The target was a DUF4325 domain-containing protein from Vibrionaceae, possibly a single domain of it, and the binder was a nanobody of 113 residues. Every structure and binding change here came from a computer model, and none was measured. Numbering runs sequentially along each chain, rather than following an antibody scheme.

Target sequence: MIMKTKIAINKSDLASRRTASVERKALEEAILFGDAVEVDLESVNSISESYSDELFGVLVAKHGLDAFVKQVTILNAKESILRSIAKVIQRREIERKKPFETAENVAMA

Starting nanobody: QVQLQESGGGLVQAGGSLRLSCAASGNTRIIYGMGWYRQAPGKEREFVAAINRDGSTLYADSVKGRFTISRDNAKNTVYLQMNSLKPEDTAVYYCASGSRSYWGQGTQVTVSS

The predicted pose of the binder on its target:
Amino acid sequence: MIMKTKIAINKSDLASRRTASVERKALEEAILFGDAVEVDLESVNSISESYSDELFGVLVAKHGLDAFVKQVTILNAKESILRSIAKVIQRREIERKKPFETAENVAMA
Amino acid sequence: QVQLQESGGGLVQAGGSLRLSCAASGNTRIIYGMGWYRQAPGKEREFVAAINRDGSTLYADSVKGRFTISRDNAKNTVYLQMNSLKPEDTAVYYCASGSRSYWGQGTQVTVSS
Repeated sequence: MIMKTKIAINKSDLASRRTASVERKALEEAILFGDAVEVDLESVNSISESYSDELFGVLVAKHGLDAFVKQVTILNAKESILRSIAKVIQRREIERKKPFETAENVAMA
Repeated sequence: QVQLQESGGGLVQAGGSLRLSCAASGNTRIIYGMGWYRQAPGKEREFVAAINRDGSTLYADSVKGRFTISRDNAKNTVYLQMNSLKPEDTAVYYCASGSRSYWGQGTQVTVSS
């Protein structure tokens, strides 16, 4: 039986990496214990790349995209917010899976 | 249902070490992650460390580098090796499992100066 954890972010504009880090720690605890996590972004009108990366990107980098999407559901987010989050998540998954390719590209230049 | 039994608590001088154990029994198929929380008198319960079935770990900043969590999946048991203990580590340590639906009764750890 899997517990559900609900996190509602009740701020209109998400920009602080420090605040994102606090939220990320709560989310990561839930992930480690196997919770299904619902993140409610209904109140959010804007999100910085740094906030999106700290809250979601770091978790994808650590746990992988497959594990992240199995446990985390984003609710009620505006389309522009979802697109911002998706870009960060995708970038982190690419970086996670191909570290040799990235290093090779830099070294051979 | 899952039952959790902590052991290994006790009194130790600052700088010393203890190893806590948490054995899970019952319907252990539903256990993905196990971990430790602690509660000092007059304070809220705080996260210490957790480990999942895949071996991923998470530590509170206050214990990182001093505490190590590990697990034996065959025995459904997790261990918390606590080194370089400080008086502020004094607390009742609780094992949690099953998406934090199951908790042990706690084991006292006391670190004297």

The site centered on a target helix carrying K25, E28 and E29, followed by the hydrophobic L32 and F33 and a loop at G34 and D35. The target's M3 and K62 flanked it. The nanobody met this surface with its three binding loops, the CDRs, and with part of its framework. Each candidate was made from the best design so far, the baseline, and compared with it.

## Candidate 1: L58F+A96V+G98R

With L58F+A96V+G98R, predicted affinity was much lower. In CDR2, L58 had packed against the target's E28 and E29. In CDR3, A96 had grazed the target's F33, while G98 had no steady partner. All three side chains grew, so crowding was plausible, but no reliable pose emerged and no single change could be blamed.

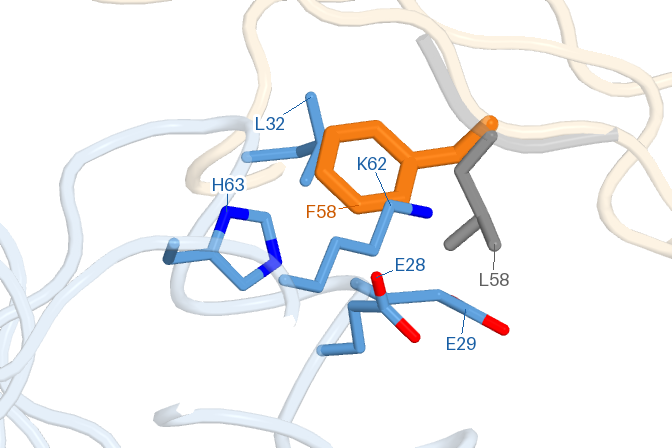
L58F, overlaid on the earlier pose near target E28, E29 and L32, with the old side chain gray, the new one orange and target residues blue. The close-ups each come from a single predicted structure, whose polar contacts are dashed; the text follows the consensus of the predictions, so the two can differ.

## Candidate 2: T57H

T57H left predicted affinity about the same. This CDR2 position hydrogen-bonded to the target's K62 through its backbone, both before and after. Threonine and histidine offer the same backbone groups, which probably explained the indifference. The baseline kept threonine.

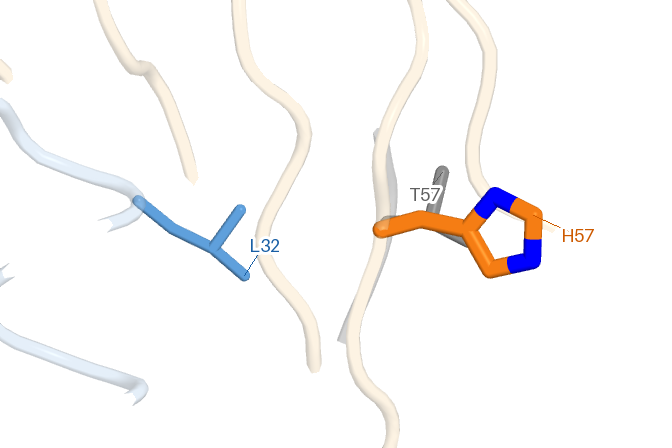
T57H, shown with the target's L32.

## Candidate 3: G33S

G33S was predicted to weaken binding greatly. The CDR1 glycine had lain just within reach of the target's L32 and F33, and with serine the complex could not be placed confidently. Glycine has no side chain, so even a small polar addition may have been too much beside these hydrophobic residues.

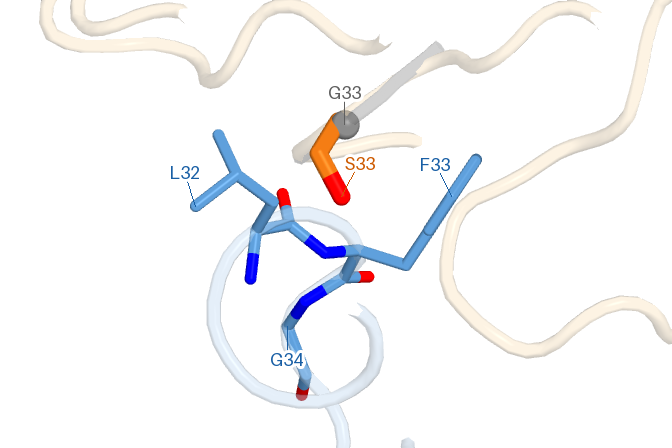
G33S, overlaid on the earlier pose beside target L32, F33 and G34.

## Candidate 4: L58S+S99N+R100L

For L58S+S99N+R100L, the predicted effect was strongly negative, leaving no trustworthy pose. In CDR3, S99 had hydrogen-bonded to the target's F33 backbone and D35, while R100 formed salt bridges with the target's E29 and D35. Leucine could not replace that charge pairing, and serine offered less packing surface at 58. Any of the three changes may have contributed.

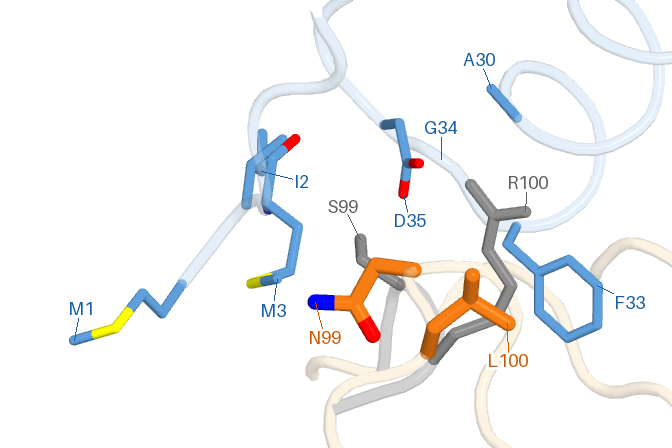
S99N and R100L, overlaid on the earlier pose near target M3, F33 and D35.

## Candidate 5: S97I

S97I was expected to enhance affinity, and it became the baseline. Serine had only brushed the target's F33, whereas isoleucine packed against the target's M3, a suitable hydrophobic partner. The binder's Y32 and A96 also settled against target F33, and its S99 shifted from target M3 to A30. Two backbone hydrogen bonds were lost, from binder T57 and S99, so the improved packing seemed to outweigh them.

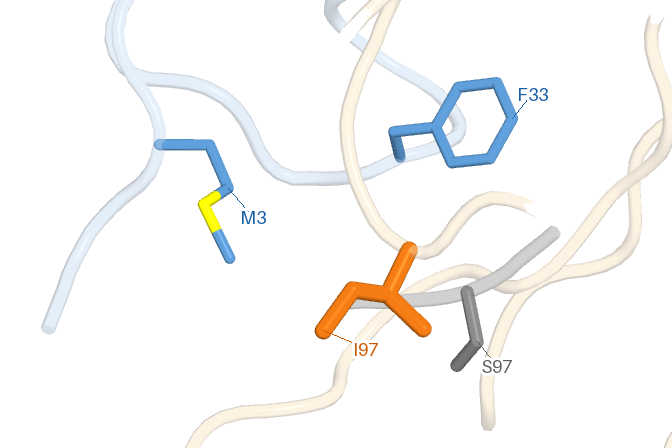
S97I, with the target's M3 and F33.

## Candidate 6: L58K

Predicted affinity was far lower with L58K, and no dependable pose remained. Lysine might have seemed a natural partner for the target's E28 and E29, but leucine had been packing against them. Perhaps the charge was poorly accommodated, particularly with the target's K25 nearby. Neighboring acids did not guarantee a useful salt bridge.

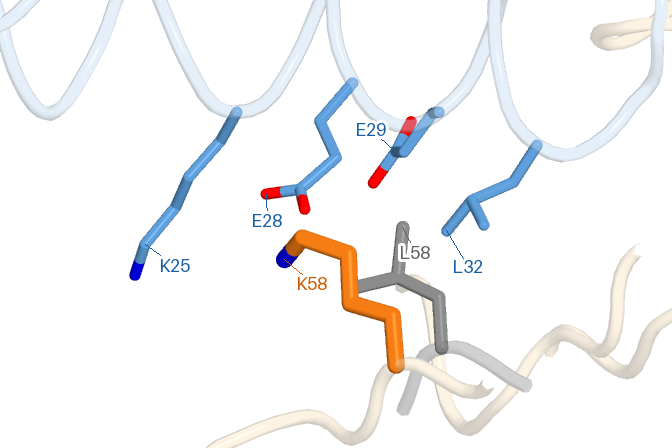
L58K, with target K25, E28, E29 and L32.

## Candidate 7: S101L

S101L was predicted to weaken binding. The CDR3 serine had lightly touched the target's M3, but leucine found no steady partner. The binder's Y102 lost its packing on target M3, and its S99 lost target A30. Three hydrogen bonds appeared elsewhere, including one from binder R100 to target T5, but apparently did not compensate.

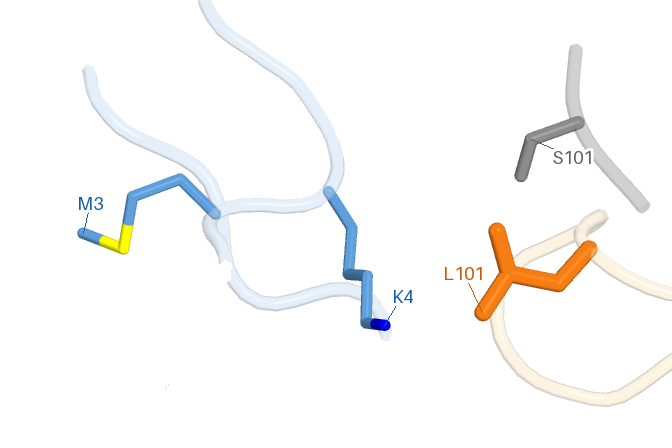
S101L, near the target's M3 and K4.

## Candidate 8: N52L

N52L was expected to reduce affinity sharply. In CDR2, asparagine had packed against the target's L32, so leucine looked like a reasonable hydrophobic match. Yet the model found no convincing pose. The contacts did not explain this, although asparagine may have helped to shape its own loop.

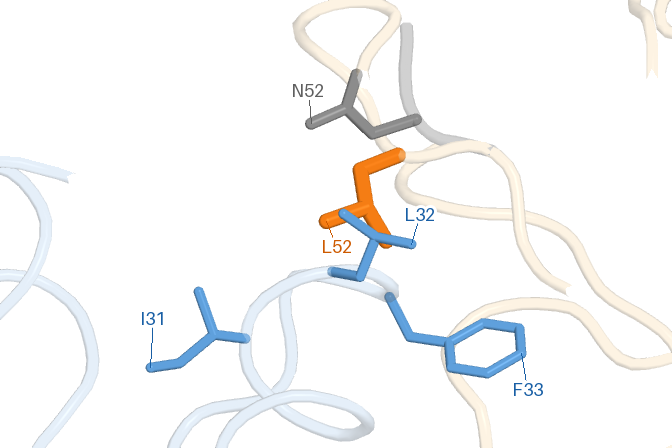
N52L, overlaid on the earlier pose beside target I31, L32 and F33.

## Candidate 9: S56I

With S56I, predicted affinity was higher, and the change joined S97I in the baseline. The CDR2 serine had scarcely reached the target's L32. Isoleucine extended to the target's K62 and H63, where the lysine's hydrocarbon stem and the histidine ring could both offer packing surface. Binder T57 regained its backbone bond to target K62, and framework Y37 added packing on target E29.

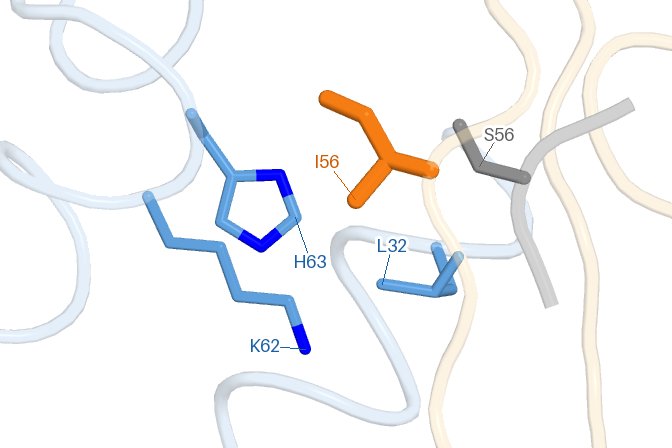
S56I, with target L32, K62 and H63.

## Candidate 10: T57H

On the new baseline, T57H again had essentially no predicted effect. The backbone bond to the target's K62 persisted, and the binder's I56 picked up a contact with the target's L32. That extra contact brought no clear benefit, and threonine stayed.

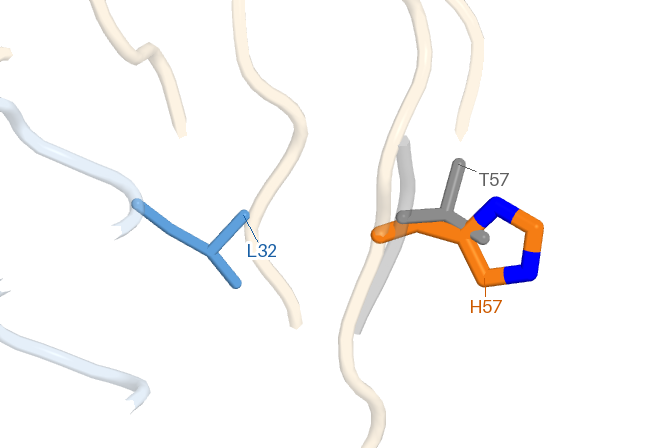
T57H, again with the target's L32.

## Candidate 11: L58Y

Predicted affinity barely moved with L58Y, and the baseline stood. Leucine had by now been packing on the target's E28, E29 and L32, and tyrosine exchanged the E29 contact for one with target K25. An aromatic ring could evidently fit here, which cautioned against blaming phenylalanine's bulk alone in the first candidate.

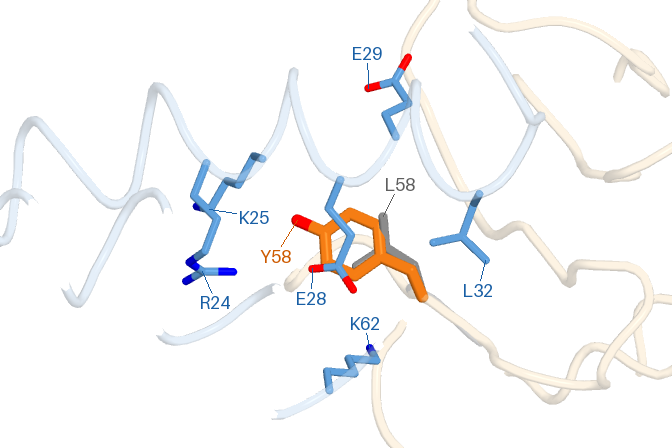
L58Y, with target residues including K25, E28, E29 and L32.

## Candidate 12: Y32R+T57H+L58M

Y32R+T57H+L58M was predicted to strengthen binding, and all three changes were carried forward. In CDR1, arginine kept tyrosine's contact with target G34 but gave up target F33. H57 preserved the backbone bond to target K62. The flexible, uncharged M58 lay along the target's K25, E28 and E29, while target L32 lost this partner and gained binder I56.

Since T57H alone had been neutral, the benefit probably came from the other changes or from the combination. Neither Y32R nor L58M was tested separately.

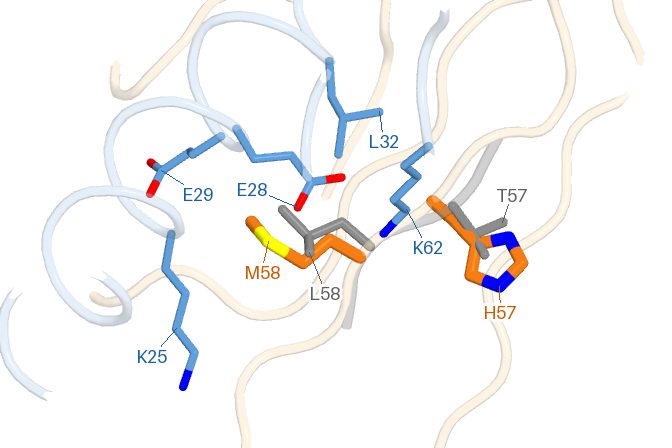
L58M and T57H, with target K25, E28, E29, L32 and K62.

## Candidate 13: R32L+H57Y+I97Y

The predicted effect of R32L+H57Y+I97Y was negative. Leucine at binder position 32 lost target G34 and only skimmed target F33. Y57 kept the backbone bond to target K62. Position 97, by now only brushing target F33, did no more as tyrosine.

The binder's S99 regained hydrogen bonds, but its I30 lost both packing and a backbone bond with the target's M1. That loss may have mattered, though it could not be traced to one change.

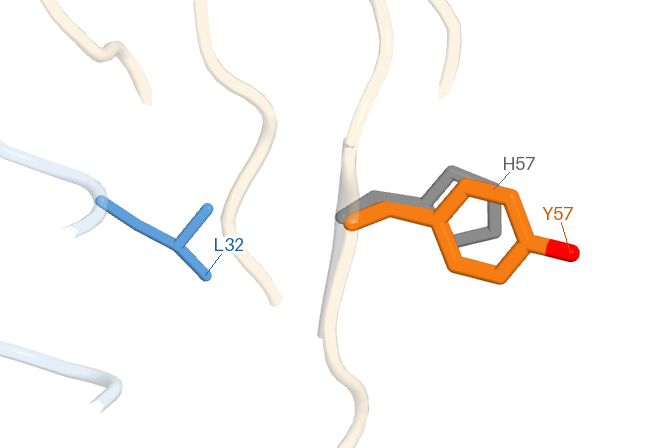
H57Y, with the target's L32.

## Candidate 14: I30T+G35P+S101N

I30T+G35P+S101N was expected to reduce affinity severely, and it gave no reliable pose. Threonine offered less hydrophobic surface than the I30 that had packed on target M1. Proline constrained the backbone where G35 had grazed target F33, and asparagine replaced a serine that lightly touched target M3. Their separate effects remained unknown.

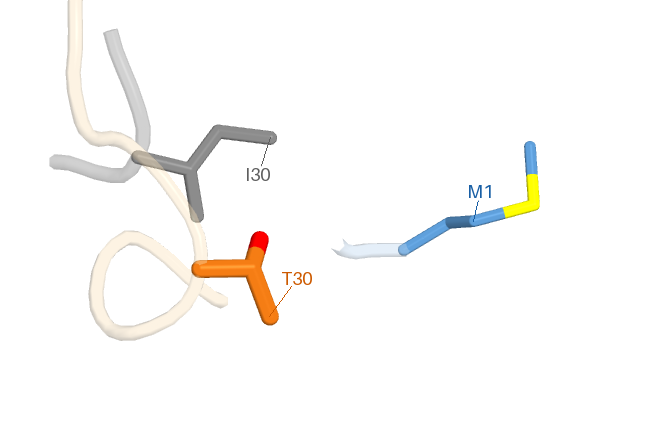
I30T, overlaid on the earlier pose beside the target's M1.

## Candidate 15: I97P

Predicted affinity was much lower with I97P. Both residues made only glancing contact with the target's F33, so the explanation seemed to lie elsewhere. Binder A96 lost its packing on target F33, and binder I30 let go of target M1, although binder M58 gained target L32. Proline may have distorted CDR3 and disturbed the neighboring CDR1.

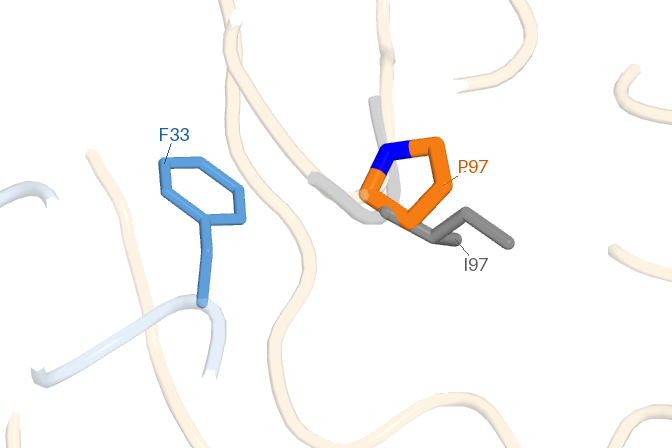
I97P, with the target's F33.

## Candidate 16: G35F

For G35F, the predicted effect was heavily negative, and no credible pose was found. This CDR1 glycine had sat at the edge of the target's F33, which was already surrounded by binder side chains. A phenylalanine ring probably had no room there.

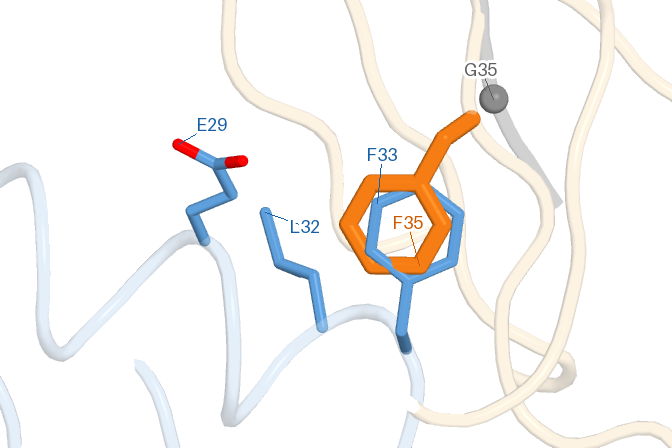
G35F, overlaid on the earlier pose near target E29, L32 and F33.

## What the predictions favored

The best design was candidate 12, carrying Y32R+S56I+T57H+L58M+S97I relative to the start. Its predicted affinity was much higher than the starting design's, and its interface was modelled with confidence.

Final nanobody: QVQLQESGGGLVQAGGSLRLSCAASGNTRIIRGMGWYRQAPGKEREFVAAINRDGIHMYADSVKGRFTISRDNAKNTVYLQMNSLKPEDTAVYYCAIGSRSYWGQGTQVTVSS

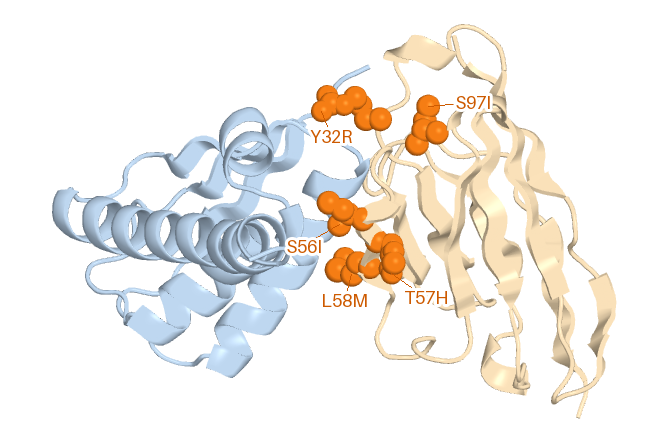
The final complex, with the target pale blue, the binder pale orange and the changed side chains as orange spheres.

The predictions favored close packing around the target's L32 and F33, supplied by binder Y37, A50, N52, I56, A96 and S99. Charge pairs accompanied it, with binder R100 meeting target E29 and framework D61 meeting target K25. Binder Y37 also hydrogen-bonded to target E29, and F47 packed against it. At the edge, binder I30 and Y102 held the target's M1. Many of these positions were never changed alone, so their roles rested on the modelled contacts.

Within the binder, the predictions preferred isoleucine to serine at 56, beside target K62 and H63, and at 97, where the benefit may have been partly indirect. Position 58 suited a sizeable uncharged side chain, such as leucine, methionine or tyrosine. Position 57 worked through its backbone and accepted threonine or histidine.

They argued for keeping the binder's G33, G35 and N52, and against lysine at 58, proline at 97 and leucine at 101. Added hydrophobic bulk was favored only where it appeared to have both room and a partner on the target.